User: How does this 81-residue minibinder sit on its target, a TonB C-terminal domain-containing protein from Alphaproteobacteria?

Target: MGTAPNGEPLYAAEWYREPEEAMMRAYLSTSRGPGWGLIACRTAPDYRVEDCVALAEYPEGSQINRSVLAAAWEFRVRPPRRGGRLMVGSWVRIRIDYGLGRH

Starting design: GKKVYVFVVNPGKGRLLFIPFEVPADVELDEDDFDEMEAEAEEAAEAQGFDLDDTPYKVNLLAFDEDGELIFVRYREKDPN

A model of the two together, with the target as the first chain:
Amino acid sequence: MGTAPNGEPLYAAEWYREPEEAMMRAYLSTSRGPGWGLIACRTAPDYRVEDCVALAEYPEGSQINRSVLAAAWEFRVRPPRRGGRLMVGSWVRIRIDYGLGRH
Amino acid sequence: GKKVYVFVVNPGKGRLLFIPFEVPADVELDEDDFDEMEAEAEEAAEAQGFDLDDTPYKVNLLAFDEDGELIFVRYREKDPN
């Protein structure tokens, strides 16, 4: 939970369509190791997001959010609901975690 | 060169976890190998605080060749109940 850049509530996103390939392609091109990125995005029509901003990342300075933001145009999320109404223009938070498999 | 097999764990709450496994390009894997790697990815997800015991979740596989090109995808959904 948190506060959006415009001072409004920041809601946890619900995926409408996961951007798995775009996320991995962006991450592989930077290869900064395991960690996570957290961003906020404003919901837009057709399940899109706009105006995404980085909130935090681990490790600090890892640039994982650079990869997350590069893929954000592929994100499709359900806008938050208020009383059953989809609130397009509301802000959501999205967290992407990268681990490391053993081989 | 190396191939990358990435398992993507999705609990549906605006969070995705990517678990990449790097494999030498000349090594071929079968479905039993993928099932084992999937179990490892699920264990990693729980260790990182993902709750896989409550609700359905997705655990998909994206396979990339040594040039970074997507080779195939395997989609799986699991219901812990």

Model: The binder's second strand pairs with the target strand running from Arg95 to Gly99, through backbone hydrogen bonds from binder Gly14, Leu16 and Phe18. Its first and third strands cover target Glu18, Glu20 and the helix carrying Met24 and Arg25. All structures and binding outcomes here are predictions from modelled complexes, not measurements. Each variant is compared with the template, the best design so far.

User: Binder Leu16 rests on target Trp15 and Ile96 and pairs with Arg95 and Asp97. Briefly: L16I and predicted binding?

Model: It impairs predicted binding greatly. Ile16 keeps that packing and adds target Glu18, but loses the backbone bond to Arg95. Branching next to the backbone may disturb the strand pairing here.

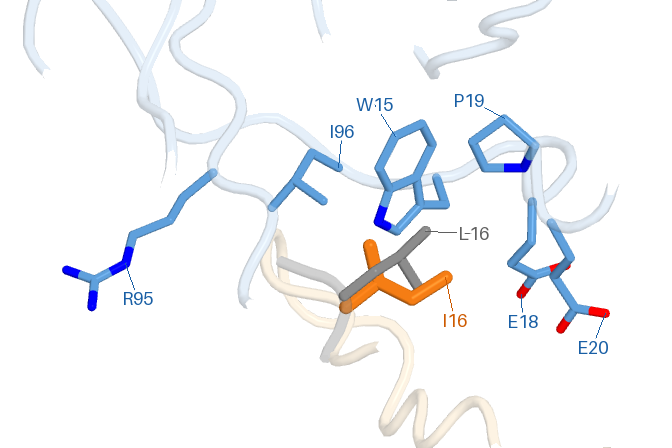
L16I, with the old side chain gray, the new one orange, and target residues including Trp15, Arg95 and Ile96 blue. Each close-up shows one of several predicted models, with close polar atoms joined by dashes; the text goes by what most predictions agree on, which may be fewer bonds.

User: Binder Val6 touches target Met24, Phe18 nestles among Met23, Met24, Ile96 and Tyr98, and Asn60 hydrogen-bonds to Glu20. Does V6Y+F18N+N60H cost any predicted binding?

Model: Yes, much is predicted to be lost, and no reliable placement emerges. Removing the ring from a hydrophobic cluster is a plausible cause, though the edits aren't separated.

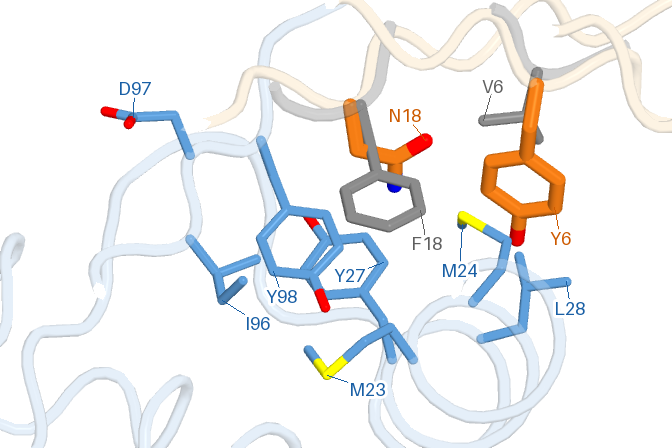
F18N and V6Y laid onto the template's pose, near target Met24, Ile96 and Tyr98.

User: Binder Lys13 grazes target Ala13, Ile19 skims Gly99 through Gly101, and Pro20 pairs with Gly101. Is K13D+I19V+P20L an improvement?

Model: No, it's a large predicted step backward. Asp13 has no stable contact, although Val19 meets target Gly99 and Leu100, and Leu20 adds Tyr98 packing and a backbone bond to Gly99. Those gains don't explain the decline.

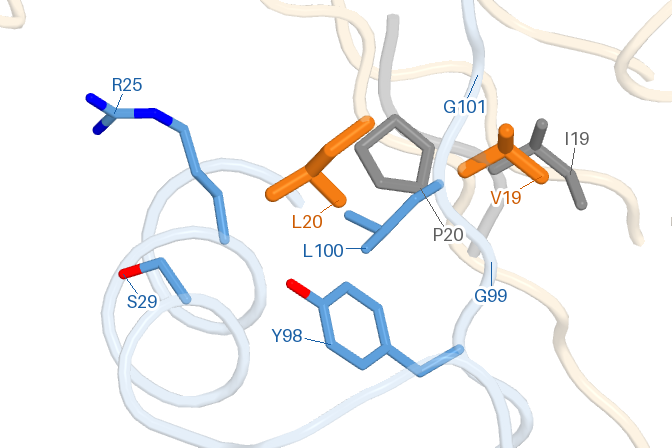
P20L and I19V beside target Tyr98 through Gly101.

User: Binder Phe21 lies on target Gly101, Val23 has no lasting contact, and Glu69 forms a salt bridge with Arg25. I need something at least as good as the template. Does F21I+V23M+E69F clear that bar?

Model: No, it is predicted to fall far short, with its position left uncertain. Losing the ring or the salt bridge could matter, as could crowding within the binder.

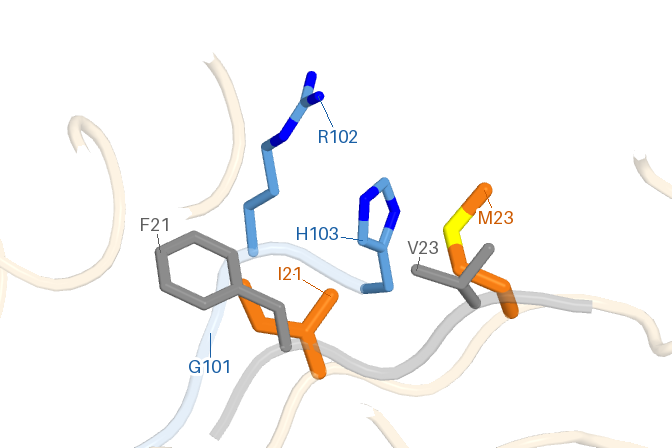
F21I and V23M, with target Gly101, Arg102 and His103.

User: Binder Lys13 only brushes target Ala13. Is K13E expected to bind less or more avidly?

Model: Far less avidly, by prediction. Glu13 lightly touches target Ala12, Ala13 and Arg93, while binder Val8 and Phe18 leave target Glu20. A negative charge may be unwelcome near target Glu14.

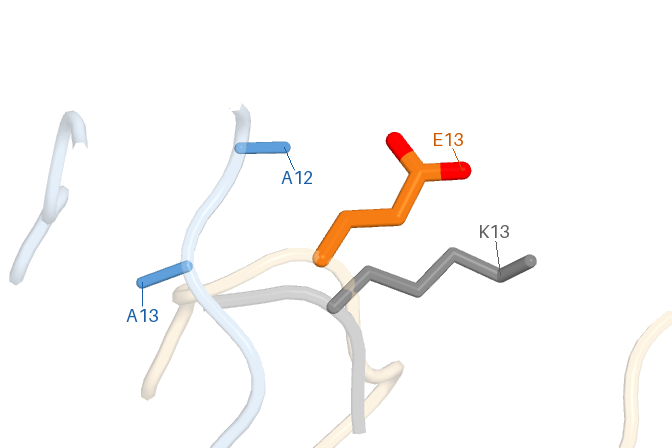
K13E beside target Ala12 and Ala13.

User: Binder Gly12 sits in a loop without a regular target partner. What does G12H do to the modelled complex's strength?

Model: It weakens the modelled complex sharply, leaving no dependable arrangement. The loop may need a backbone shape that glycine adopts more easily than histidine.

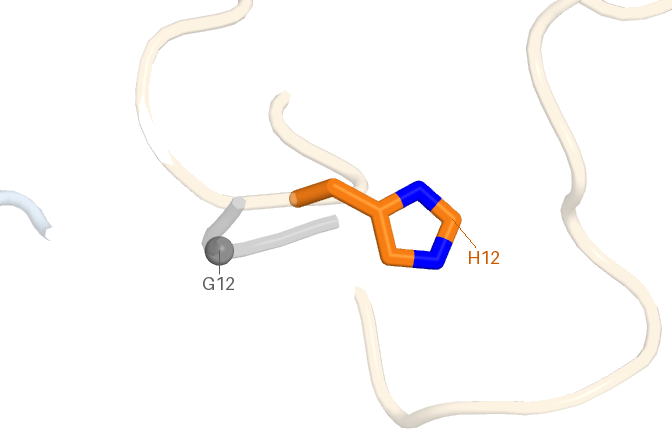
G12H, with no target residue near enough to draw.

User: Binder Leu17 lies against target Asp97 and Tyr98. Briefly: L17I and predicted binding?

Model: It improves predicted binding, so L17I joins the template. Ile17 keeps only Asp97, and binder Asn60 gains packing against target Glu20. Isoleucine's preference for strands may steady this stretch of the pairing.

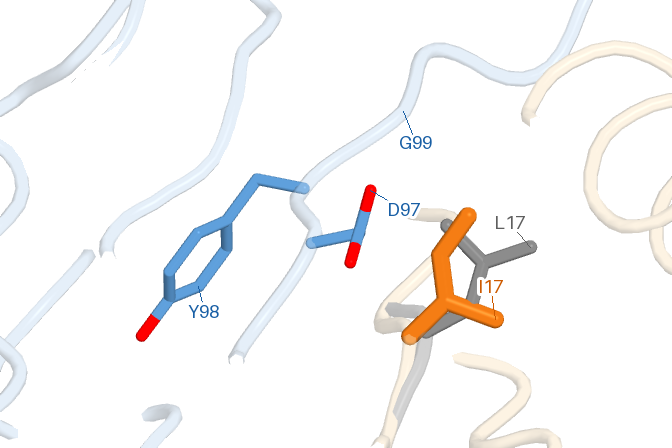
L17I beside target Asp97, Tyr98 and Gly99.

User: In this template, binder Lys13 skims target Ala12 and Ala13. Does K13E cost anything here?

Model: Yes, predicted binding is lost. Glu13 again grazes those residues and Arg93. Binder Glu40 gains a salt bridge to target Arg102, but contacts with target Glu20 disappear. The repeat suggests this loop position disfavors acid.

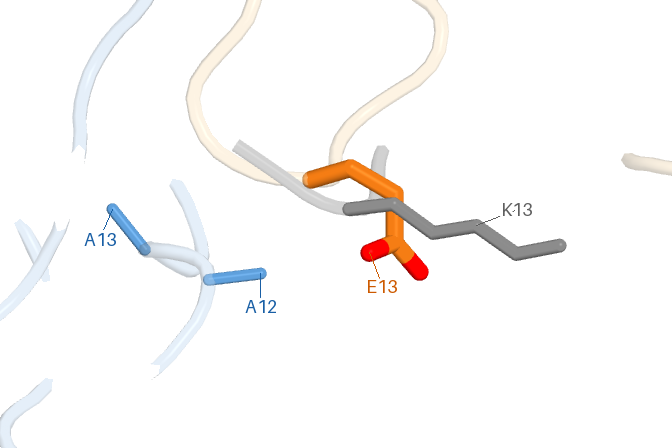
K13E near target Ala12 and Ala13.

User: Binder Glu36 brushes target His103, Leu62 covers Glu20 and Glu21, and Phe64 rests on Met24. Is E36N+L62K+F64Q an improvement?

Model: No, it's a predicted step backward. Lys62 forms a salt bridge with target Glu21, but Gln64 hardly reaches Arg25 and Asn36 holds nothing steadily. Binder Leu16 also leaves target Ile96. The new charge pair may not repay the lost hydrophobic packing.

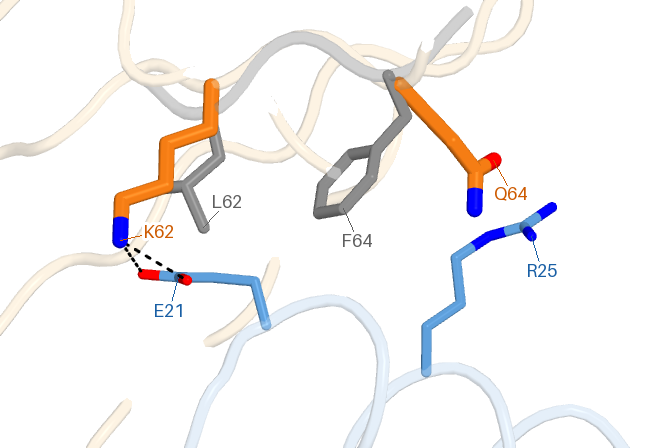
L62K and F64Q near target Glu21 and Arg25, with the old binder laid onto the new pose.

User: Met37, in the binder's helix, leans on target His103. Does M37S at least match the template?

Model: No, the prediction falls far short. Ser37 scarcely reaches His103, and contacts with target Glu20 are lost. Serine is probably too short to support the target's tail as methionine does.

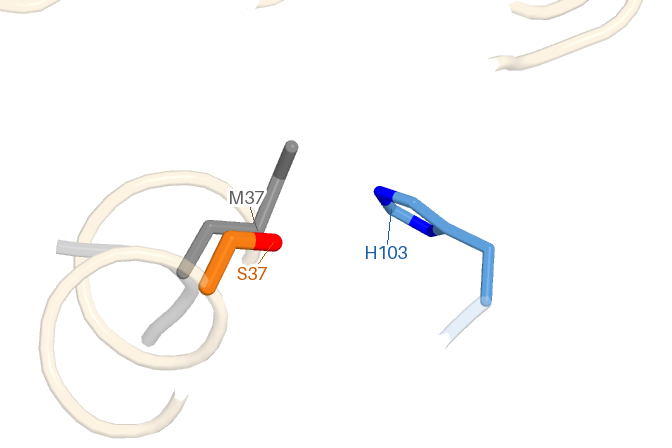
M37S beside target His103.

User: Binder Glu40, on the same helix, touches and hydrogen-bonds to target His103. Is E40T expected to bind less or more avidly?

Model: Much less avidly, in a prediction that yields no clear binding mode. Threonine likely lacks the reach for that bond, and it also suits helices less well.

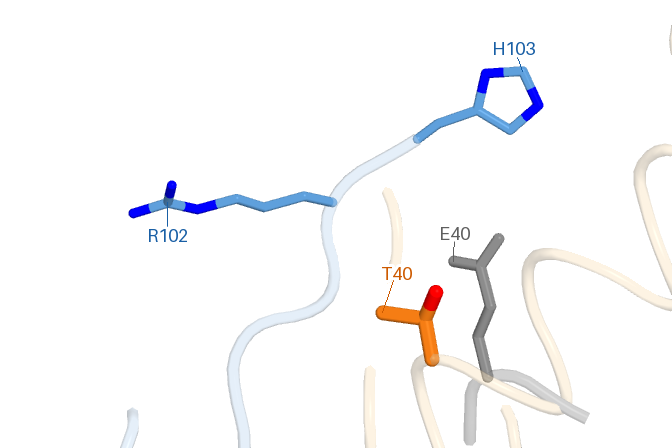
E40T near target Arg102 and His103.

User: Binder Pro20 makes a backbone bond with target Gly101. What does P20V do to the complex's predicted strength?

Model: Nothing notable is predicted, so the template stays. Val20 adds packing on target Tyr98 and a backbone bond to Gly99, plausibly using the amide hydrogen proline lacks. Binder Val6 shifts from target Met24 to Arg25, and Val8 and Phe18 from Glu20 to Glu21. Gains and losses may cancel.

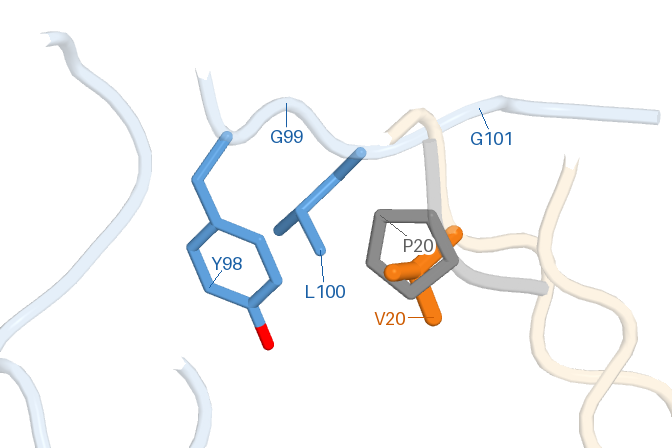
P20V alongside target Tyr98 through Gly101.

User: Binder Ile17 sits against target Asp97. Briefly: I17V and predicted binding?

Model: It impairs predicted binding severely. Val17 still touches Asp97, but binder Arg15 loses its salt bridge to that residue and binder Gln48 its hydrogen bond. Valine also favors strands, so isoleucine's extra carbon probably matters, perhaps by positioning these neighbours.

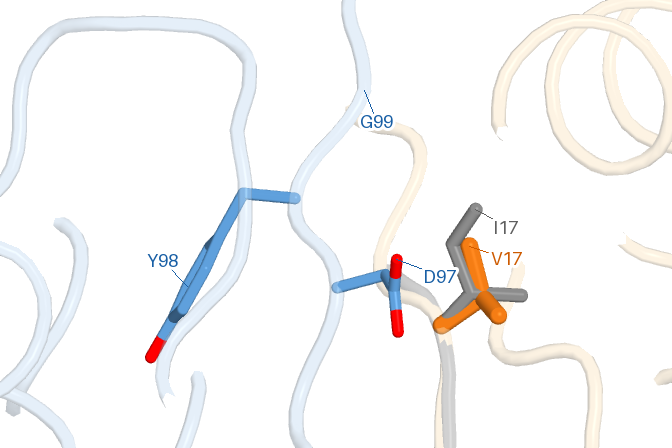
I17V beside target Asp97, Tyr98 and Gly99.

User: Binder Gly14 pairs with target Ala13 and Arg95, Phe21 touches Gly101 and His103, and Phe64 touches Met24. Does G14D+F21L+F64L cost anything?

Model: Yes, a great deal of predicted binding, and the binder finds no convincing placement. Aspartate may fit poorly between the target segments, but either lost ring could also be responsible.

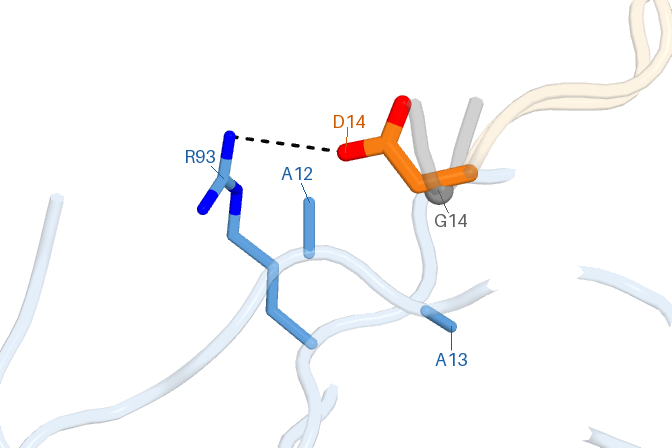
G14D near target Ala12, Ala13 and Arg93.

User: Binder Gly14 has those same backbone bonds, Pro20 pairs with target Gly101, and Ala44 has no stable contact. Is G14A+P20V+A44I an improvement?

Model: Yes, a predicted improvement, and all three edits enter the template. Ala14 keeps the bonds and packs against target Ala13, Trp15 and Ile94. Val20 repeats its earlier contacts, Ile44 grazes target Leu100 and Gly101, and binder Lys13 gains a salt bridge to target Glu14. Since P20V alone is neutral, the gain probably involves one or both other edits, perhaps through alanine's methyl filling a small hollow.

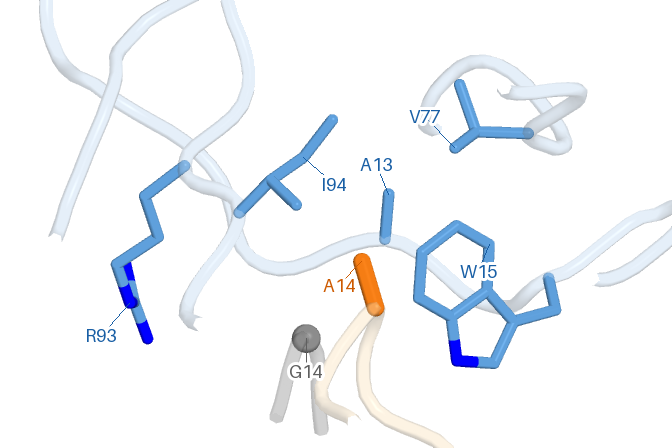
G14A among target Ala13, Trp15 and Ile94.

User: Binder Val6 now touches target Arg25, Ile19 touches Gly99, and Leu62 covers Glu21 and Ala22. Does V6R+I19V+L62T clear the template's bar?

Model: No, it is predicted to fall far short, without a trustworthy docking position. Arg6 might repel target Arg25, and the smaller side chains might loosen packing, but no edit is isolated.

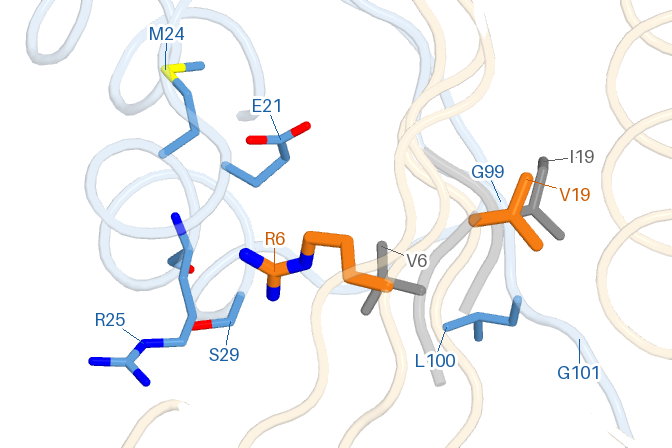
I19V and V6R, with target Arg25, Gly99 and Leu100.

User: Gln48, in the binder's helix, now only skims target Arg95 and Asp97. Is Q48F expected to bind less or more avidly?

Model: More avidly, by prediction, and the edit is kept. Phe48 packs against target Gly35, Trp36, Asp97, Tyr98 and Gly99, and its backbone hydrogen-bonds to Arg95. Binder Gly12 gains a backbone bond with target Trp15, while binder Lys13 loses its salt bridge. The ring probably helps by covering a surface spanning two target strands.

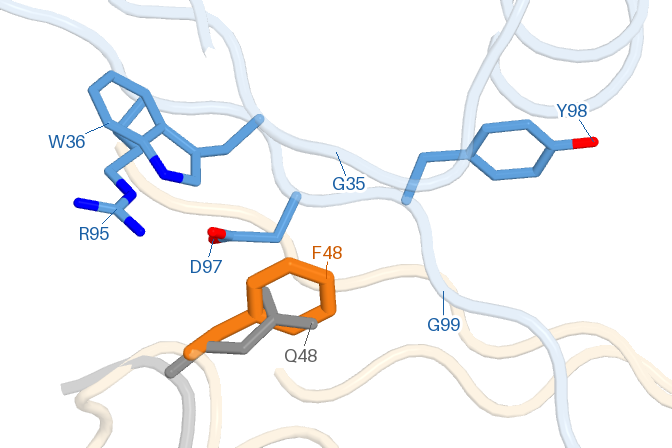
Q48F with target Gly35, Trp36, Arg95 and Asp97 through Gly99.

User: Which design is best overall?

Model: The one carrying G14A+L17I+P20V+A44I+Q48F. It is predicted to bind far better than the start, with a confidently modelled interface.

Final design: GKKVYVFVVNPGKARLIFIVFEVPADVELDEDDFDEMEAEAEEIAEAFGFDLDDTPYKVNLLAFDEDGELIFVRYREKDPN

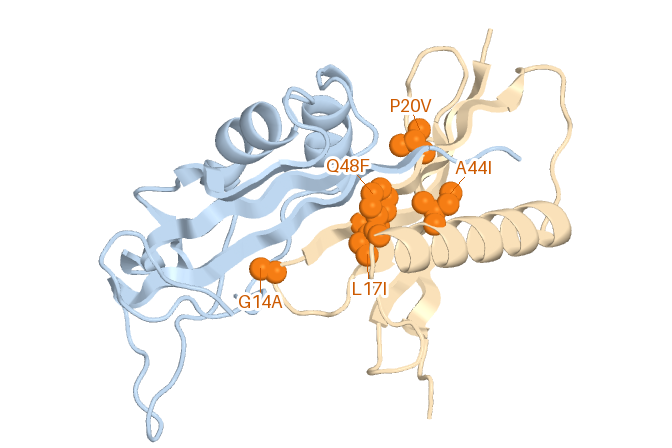
The final complex, with the target pale blue, the binder pale orange, and side chains that differ from the start as orange spheres.

User: What does this target want from a binder?

Model: The predictions favor backbone pairing with target Arg95 through Gly101, carried by binder positions 14, 16, 18 and 20. The best design puts a small alanine at 14 against target Trp15 and Ile94, leucine at 16 against Trp15 and Ile96, phenylalanine at 18 between Ile96 and the target helix, and valine at 20 against Tyr98. Shape matters position by position: leucine beats isoleucine at 16, whereas isoleucine beats both leucine and valine at 17.

On the binder's helix, they favor an aromatic ring at 48, and long side chains, Met37 and Glu40, reaching target His103 and Arg102. Binder Val6, Val8, Leu62 and Phe64 provide a hydrophobic face for the target helix, with Asn10 and Asn60 hydrogen-bonding to target glutamates.

They argue against histidine in place of binder Gly12, acid at 13, and shortening 17, 37 or 40. More tentatively, because those edits come in groups, they disfavor charge at 6 or 14, polar residues at 62, and removing the rings at 18, 21 or 64.